User: What surface does this 78-residue minibinder cover on its target, a dienelactone hydrolase from Actinomycetota?

Target: MSAAKGLVLFPGAGSSADHSSLIALEEAMQPLPVARVDFPYRRAGKRAPDRAPVLLQCVREEVQAFAKASGVRTSSLVIGGRSMGGRMCSMAVAGDTGLAKKGEPPLFGDPLKVCGLVLISYPLHPPAHPEKLRIAHLSRISVPVLFVHGTNDPFGTPAELKKHVKKIPSEVSMHFIEKGRHDLKGKDAEIAEVVREWCRSLR

Starting binder: MSDEFYDQKSFAEELAIQAIFFDKELEELKKAGDDADKLIEIGEKIKKKYGDENEAFEDLLSLIEKRVNQIRKKEKKK

This is the structural model for those sequences.
């Protein structure tokens, strides 16, 4: 029996809860309950994403609401998503945007207690600026993490990702999709299978 | 790391993901093709209109920048 009792999924920038990869994930995970969540800007019909504090609050509120509706604790949920959505989940789990000065409390709140984190196409850095690494919060992630990543993703290479995930103190699993790009187009079944097997392995 | 990220097909695919919330700008970027000066002009318009207020805008501008650099690199080889 897996420790996970539900999964909460968030989309990438400009995308929605109805992205085919998230629908495929929900179907593959049955009978495990899955919530596919739109961020506030998408619910409002806006195209430009909200600023990070709004997105982070949404992750926290929606995970807590799903746990309550499902009669479980958030610590029984796996959370994650695609690109920006996964990154916001990782920051909520860390309780930290990575901007707090050494010795200061996290900038946005207490770590969100979950049982696992799924990061699909984690946007490690802007494509033209590999020195602008989005890694400062990783050392505060204390739950098992799964990365699903294309080998041809311009937001980070396998070598770059492998190097920086070492900052994560908890168990890290990585699945690379050969020749996959940031969108992982045509890979919905592979993503769903990898995530399903990983979730089943959680204790 | 591989130049396969820099071909026009790869750029268009990555752009479509990032530009889903910039329909008008997506059409302009597609029409610009390999015209680096036009791509720069469009990027400046996006920057003026939206700024770099969040990572999604930063990433879109960075994809445009990466493509411009690729086009310029090919022009220097000739």
């Amino acid at each position: 029996m897996s420790a996970a009792k539900g999964l909460v999924l968030f989309p990438g920038a400009g995308s929605s809860a109805d992205h085919s990869s998230l629908i495929a994930l929900e179907e593959a995970m049955q009978p495990l309950p899955v919530a596919r969540v739109d961020f506030p800007y998408r619910r409002a019909g806006k195209r430009a994403p909200d600023r990070a504090p709004v997105l982070l609050q949404c992750v926290r509120e929606e995970v807590q609401a799903f746990a309550k509706a499902s009669g479980v604790r958030t610590s029984s949920l796996v959370i994650g998503g695609r690109s920006m959505g996964g990154r916001m989940c990782s920051m909520a789990v860390a309780g930290d945007t990575g901007l707090a000065k050494k010795g200061e409390p996290p900038l946005f709140g207490d770590p969100l207690k979950v049982c696992g984190l799924v990061l699909i196409s984690y946007p490690l850095h802007p494509p033209a600026h590999p020195e602008k690494l989005r890694i400062a919060h990783l050392s505060r992630i204390s739950v098992p993490v799964l990365f699903v990543h294309g080998t041809n993703d311009p937001f980070g290479t396998p070598a770059e990702l492998k190097k920086h995930v070492k900052k994560i103190p908890s168990e890290v699993s990585m699945h690379f999709i050969e020749k996959g790009r940031h969108d992982l187009k045509g890979k919905d079944a592979e993503i769903a299978e990898v995530v399903r097997e990983w979730c089943r392995s959680l204790r | 790391m591989s130049d396969e990220f820099y071909d026009q097909k790869s750029f268009a695919e990555e752009l479509a993901i990032q530009a889903i919330f910039f329909d008008k700008e997506l059409e302009e970027l597609k029409k610009a093709g390999d015209d680096a000066d036009k791509l720069i002009e469009i990027g400046e318009k996006i920057k003026k209109k939206y700024g770099d207020e969040n990572e999604a805008f930063e990433d879109l501008l960075s994809l445009i920048e990466k493509r411009v650099n690729q086009i310029r690199k090919k022009e220097k080889k000739k």

Advisor: It covers mostly loops, where the target's P49, P126, P127, P154 and F155 offer nonpolar surface among the charged R47, R87, K132, R134, R181 and D183. All structures and binding changes here are computed predictions, not observations.

User: Does E53Y make the binder less effective?

Advisor: Yes, predicted binding is far weaker. The binder's E53, in a loop, only grazes the target's R51. The tyrosine variant cannot be placed reliably, and that faint contact hardly explains the loss.

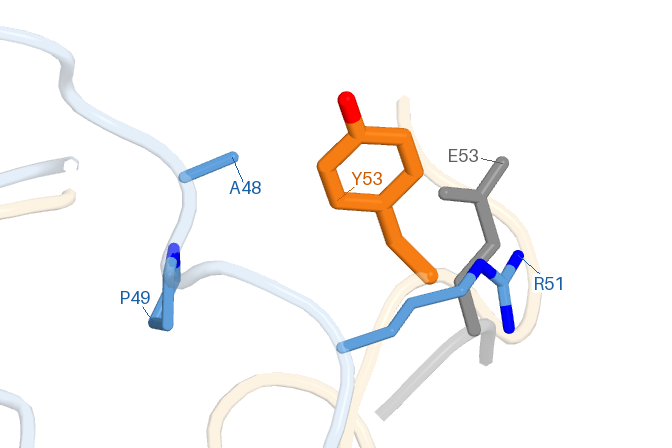
E53Y, with the old side chain gray, the new one orange and the target's A48, P49 and R51 blue. Throughout, dashed lines are the polar contacts of just the one model drawn; the text goes by what most predictions agree on, which may be fewer bonds.

User: Does F21I/E65L hurt binding?

Advisor: Yes, it is predicted to hurt badly. The binder's loop residue F21 lies against the target's A13, G14, R47 and P49, while E65, in helix 4, touches the target's A128 and hydrogen-bonds to H129. Leucine cannot make that bond, but the new pose is uncertain and neither substitution can be blamed alone.

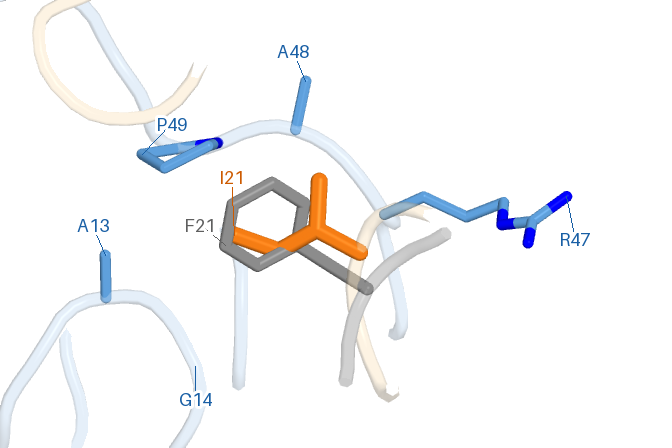
F21I beside the target's A13, G14, R47 and P49.

User: After F21Y, does the binder attach better?

Advisor: No, it is expected to attach far less well, with no dependable pose. Tyrosine adds only a hydroxyl, which may be hard to fit where the ring meets the target's loops.

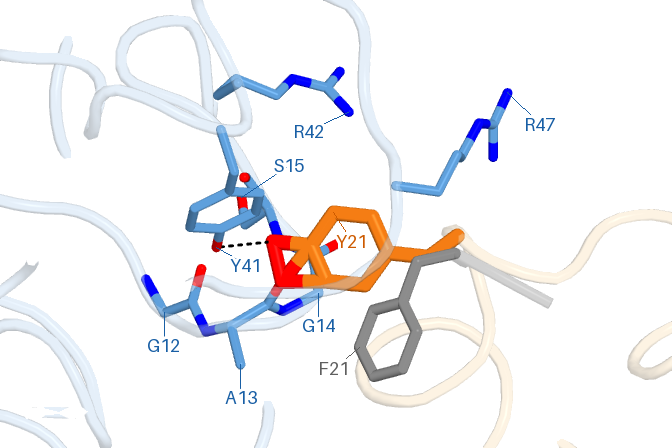
F21Y near the target's A13, G14, Y41 and R47.

User: Is the S10T/E55F variant going to bind worse?

Advisor: Yes, worse in the prediction, and its placement is unclear. The binder's S10, in helix 1, hydrogen-bonds to the target's R181, and E55, in helix 4, forms salt bridges with the target's R87 and R134. Losing that charge is a plausible cause, though threonine may contribute.

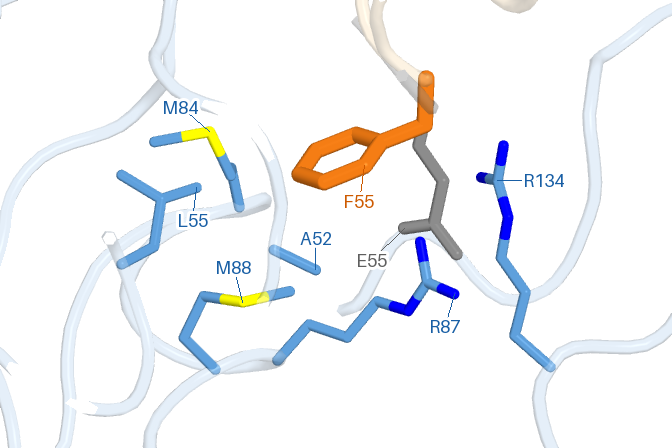
E55F beside the target's M84, R87 and R134.

User: Does K66F render the binder less effective?

Advisor: No, it is predicted to be more effective, and becomes the working design. In helix 4, lysine rests on the target's P127, whereas phenylalanine covers both P127 and A128. An aromatic ring probably suits this nonpolar patch better. The binder's E14 also gains contact with the target's H182.

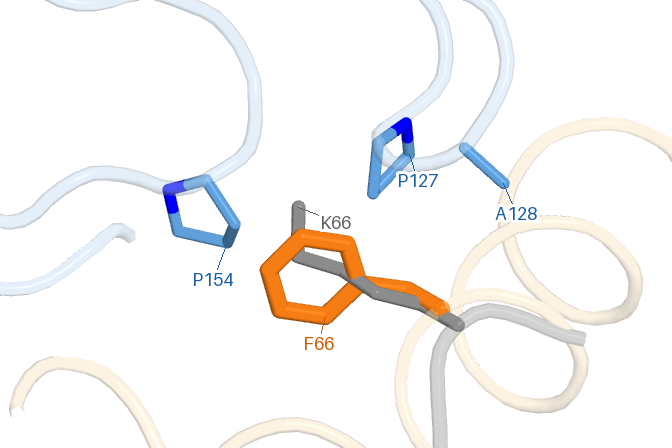
K66F with the target's P127, A128 and P154.

User: Does adding E13R/D59V hurt?

Advisor: Yes, computed binding falls sharply, leaving no reliable pose. The binder's E13, in helix 1, pairs with the target's R181, though close to the like-charged D183. Its D59, in helix 4, pairs with the target's R134 and touches F155. Removing both salt bridges may explain the fall, but their shares cannot be separated.

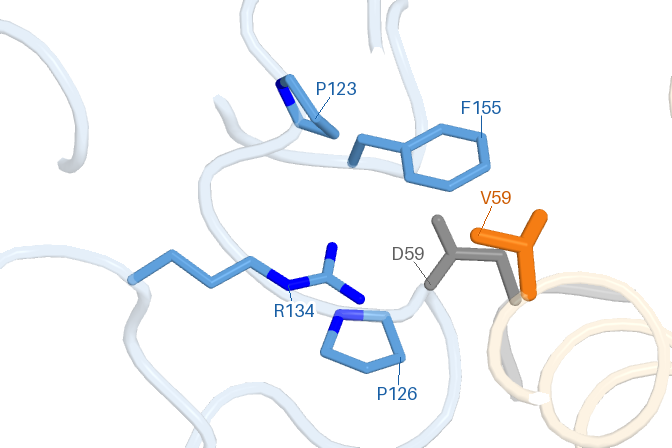
D59V near the target's P126, R134 and F155.

User: Does the binder attach better after Y6F?

Advisor: No, it is modelled to attach about as before, so Y6 stays. Either ring at this loop position leans on the target's P154, suggesting that the hydroxyl matters little.

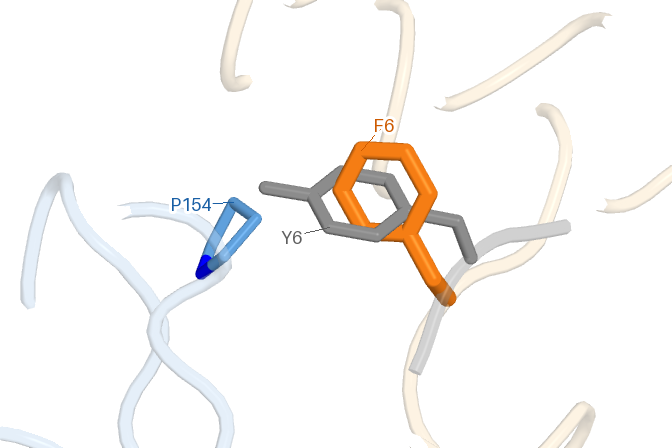
Y6F beside the target's P154.

User: Will the E58W variant bind worse?

Advisor: No, about equally by prediction, and E58 stays. In the working design this helix 4 glutamate only brushes the target's P126, K132 and R134. Tryptophan settles against K132, but losses elsewhere, including the bridge from the binder's E55 to R134, may offset that.

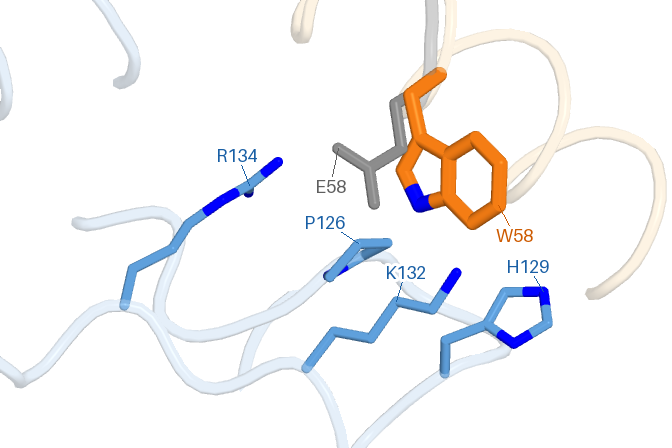
E58W among the target's P126, H129, K132 and R134.

User: Does E14Q make the binder less effective?

Advisor: No, it is predicted to be about as effective, and is not kept. The binder's E14, in helix 1, hydrogen-bonds to the target's H182 backbone but sits near the acidic D153 and D183. Glutamine makes only faint contact, so reduced repulsion may balance the lost bond.

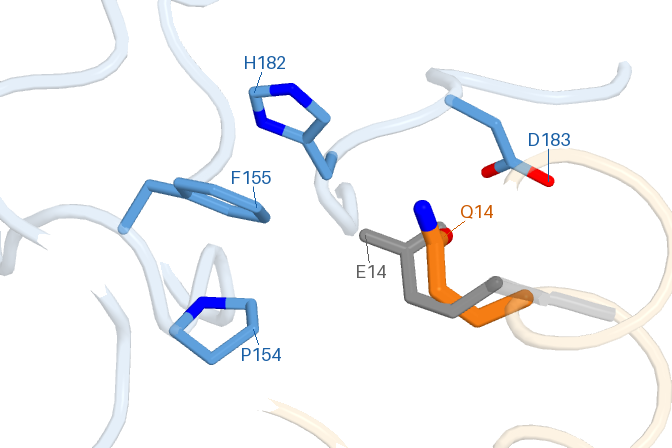
E14Q near the target's P154, H182 and D183.

User: Does E55F/E65W hurt binding?

Advisor: Yes, modelled binding suffers greatly, and no trustworthy pose emerges. Bulky aromatics replace two helix 4 glutamates, one bridging to the target's R87 and R134, the other hydrogen-bonding to its H129. Lost polar partners or crowding could be responsible at either site.

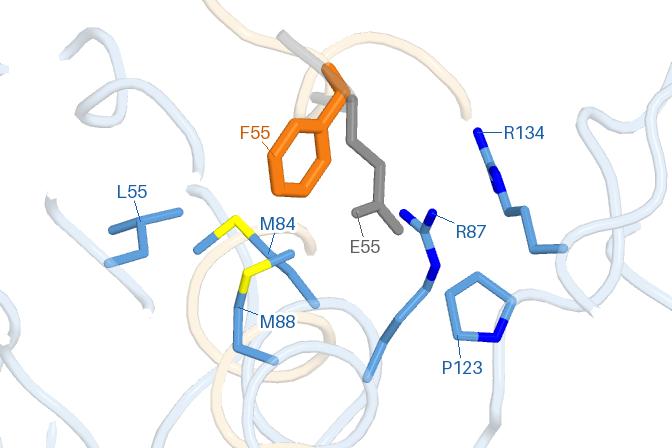
E55F, with the variant laid onto the earlier design's pose, near the target's R87 and R134.

User: After F5H, does the binder attach better?

Advisor: No, expected binding is about the same, so F5 remains. This loop phenylalanine touches the target's N152, while the more polar histidine finds no lasting partner. That contact seems to add little.

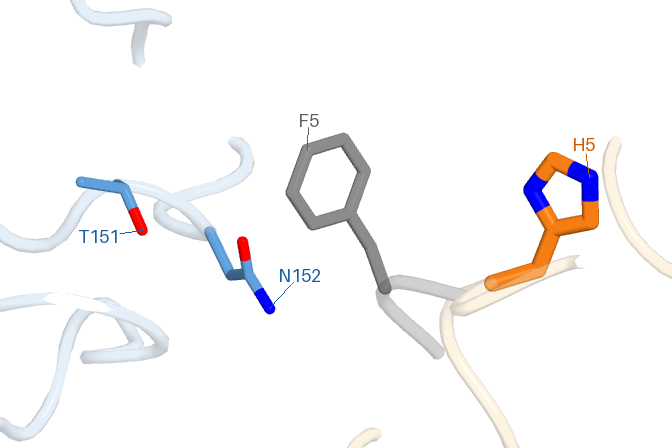
F5H beside the target's T151 and N152.

User: Is the I17S variant going to bind worse?

Advisor: No, it is predicted to bind far better, and I17S joins K66F in the working design. In helix 1, isoleucine presses on the target's D183, whereas serine only skims D183 and A13. Removing hydrophobic bulk beside a charge may let neighbors settle: the binder's F5 gains contact with the target's D153 and P154, and its E14 with D183, although its Q18 leaves the target's F155.

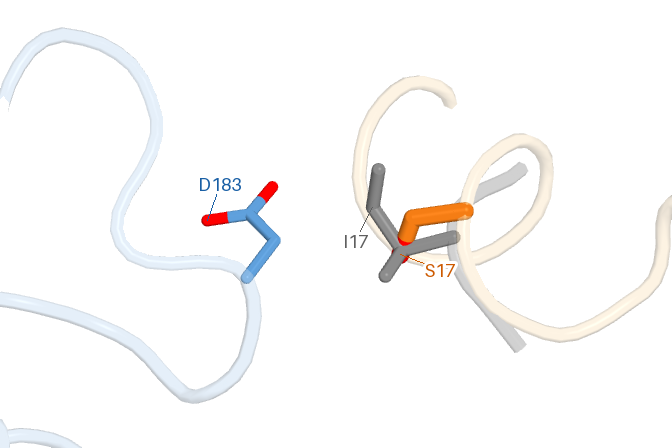
I17S beside the target's D183.

User: Does E55A render the binder less effective?

Advisor: Yes, less effective in the prediction, so E55 stays. Alanine gives up the salt bridges to the target's R87 and R134 and has no steady contact of its own. Since it adds no bulk, this single substitution suggests that the charge matters.

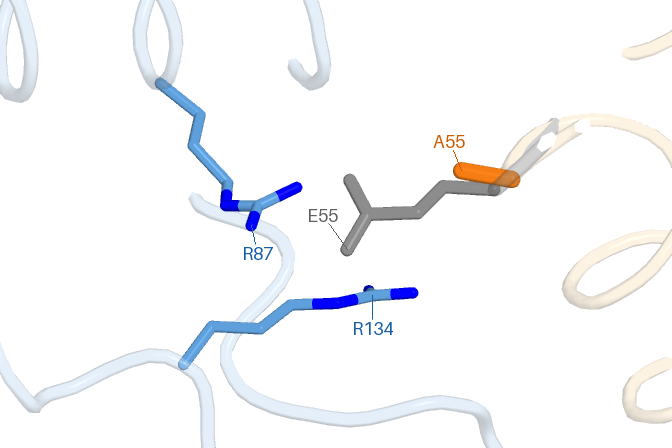
E55A with the target's R87 and R134.

User: Does L60I hurt binding?

Advisor: No, computed binding is essentially unchanged, and L60 is retained. Neither of these similar hydrophobic side chains in helix 4 makes sustained contact with the target.

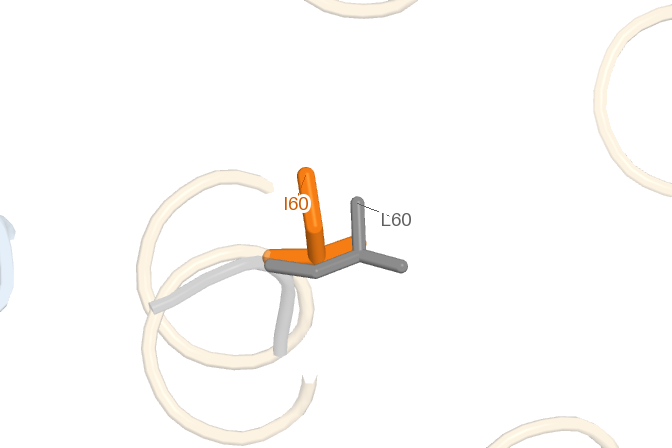
L60I, with no target residue close enough to be drawn.

User: Does the binder attach better after F21I/F22S?

Advisor: Yes, it is predicted to attach better, and both loop substitutions enter the working design. The binder's F21 by now rests on the target's A48, and F22 has no stable partner. I21 instead hydrogen-bonds through its backbone to the target's R47, which S22 grazes, and the binder's I20 gains contact with the target's A13. Smaller side chains may let the loop shift. F21I fares poorly alongside E65L, but both its companion and the background differ here, so neither substitution earns the credit alone.

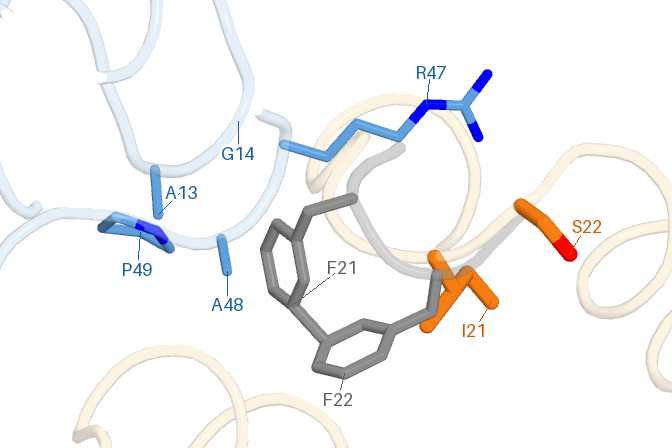
F21I/F22S near the target's A13, R47, A48 and P49.

User: Will the S10Q/S22D variant bind worse?

Advisor: Yes, predicted binding is worse, so it is dropped. Position 10 still touches the target's R181, and position 22 still only brushes its R47. The binder's E13 gains a salt bridge to R181, but hydrogen bonds from its F5 backbone to R181 and its E14 to the target's H182 backbone disappear. Those losses may matter, and either substitution could cause them.

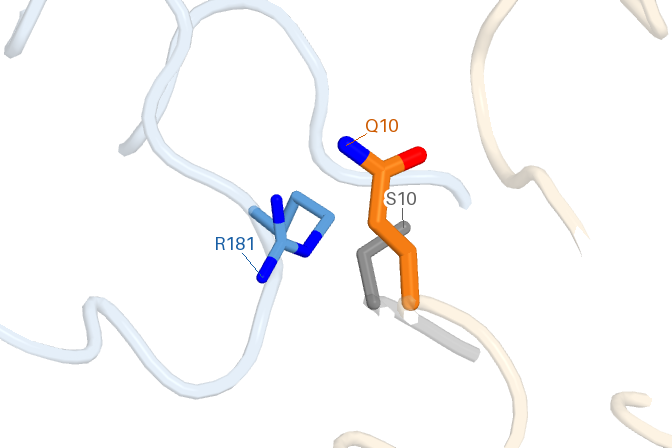
S10Q beside the target's R181.

User: Which design is best overall, and what does this target want?

Advisor: The I17S/F21I/F22S/K66F variant is predicted to bind far better than the start, with a confidently modelled interface.

Final binder: MSDEFYDQKSFAEELASQAIISDKELEELKKAGDDADKLIEIGEKIKKKYGDENEAFEDLLSLIEFRVNQIRKKEKKK

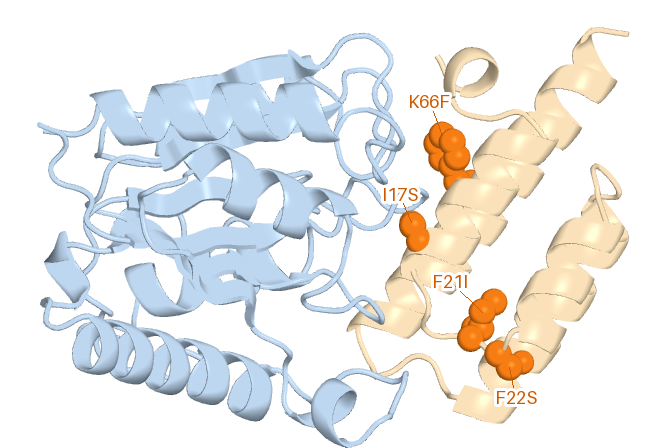
The final complex, with the target pale blue, the binder pale orange and side chains that differ from the start as orange spheres.

In binder helix 4, the predictions favor an aromatic ring at 66 against the target's P127 and an acid at 55 facing its R87. The binder's D59 and E65 engage the target's R134 and H129 and seem worth keeping, though they are changed only in double variants. Its S62 and L63 also hold the target's P126 to A128 loop, but are untested.

Elsewhere, the predictions favor a small polar residue at binder position 17 near the target's D183, and isoleucine with serine at 21 and 22 beside its R47. Positions 5, 6, 14, 58 and 60 tolerate the substitutions tried. The predictions argue against tyrosine at 21 or 53, the S10Q/S22D pair, and stripping away the acids that face the target's arginines.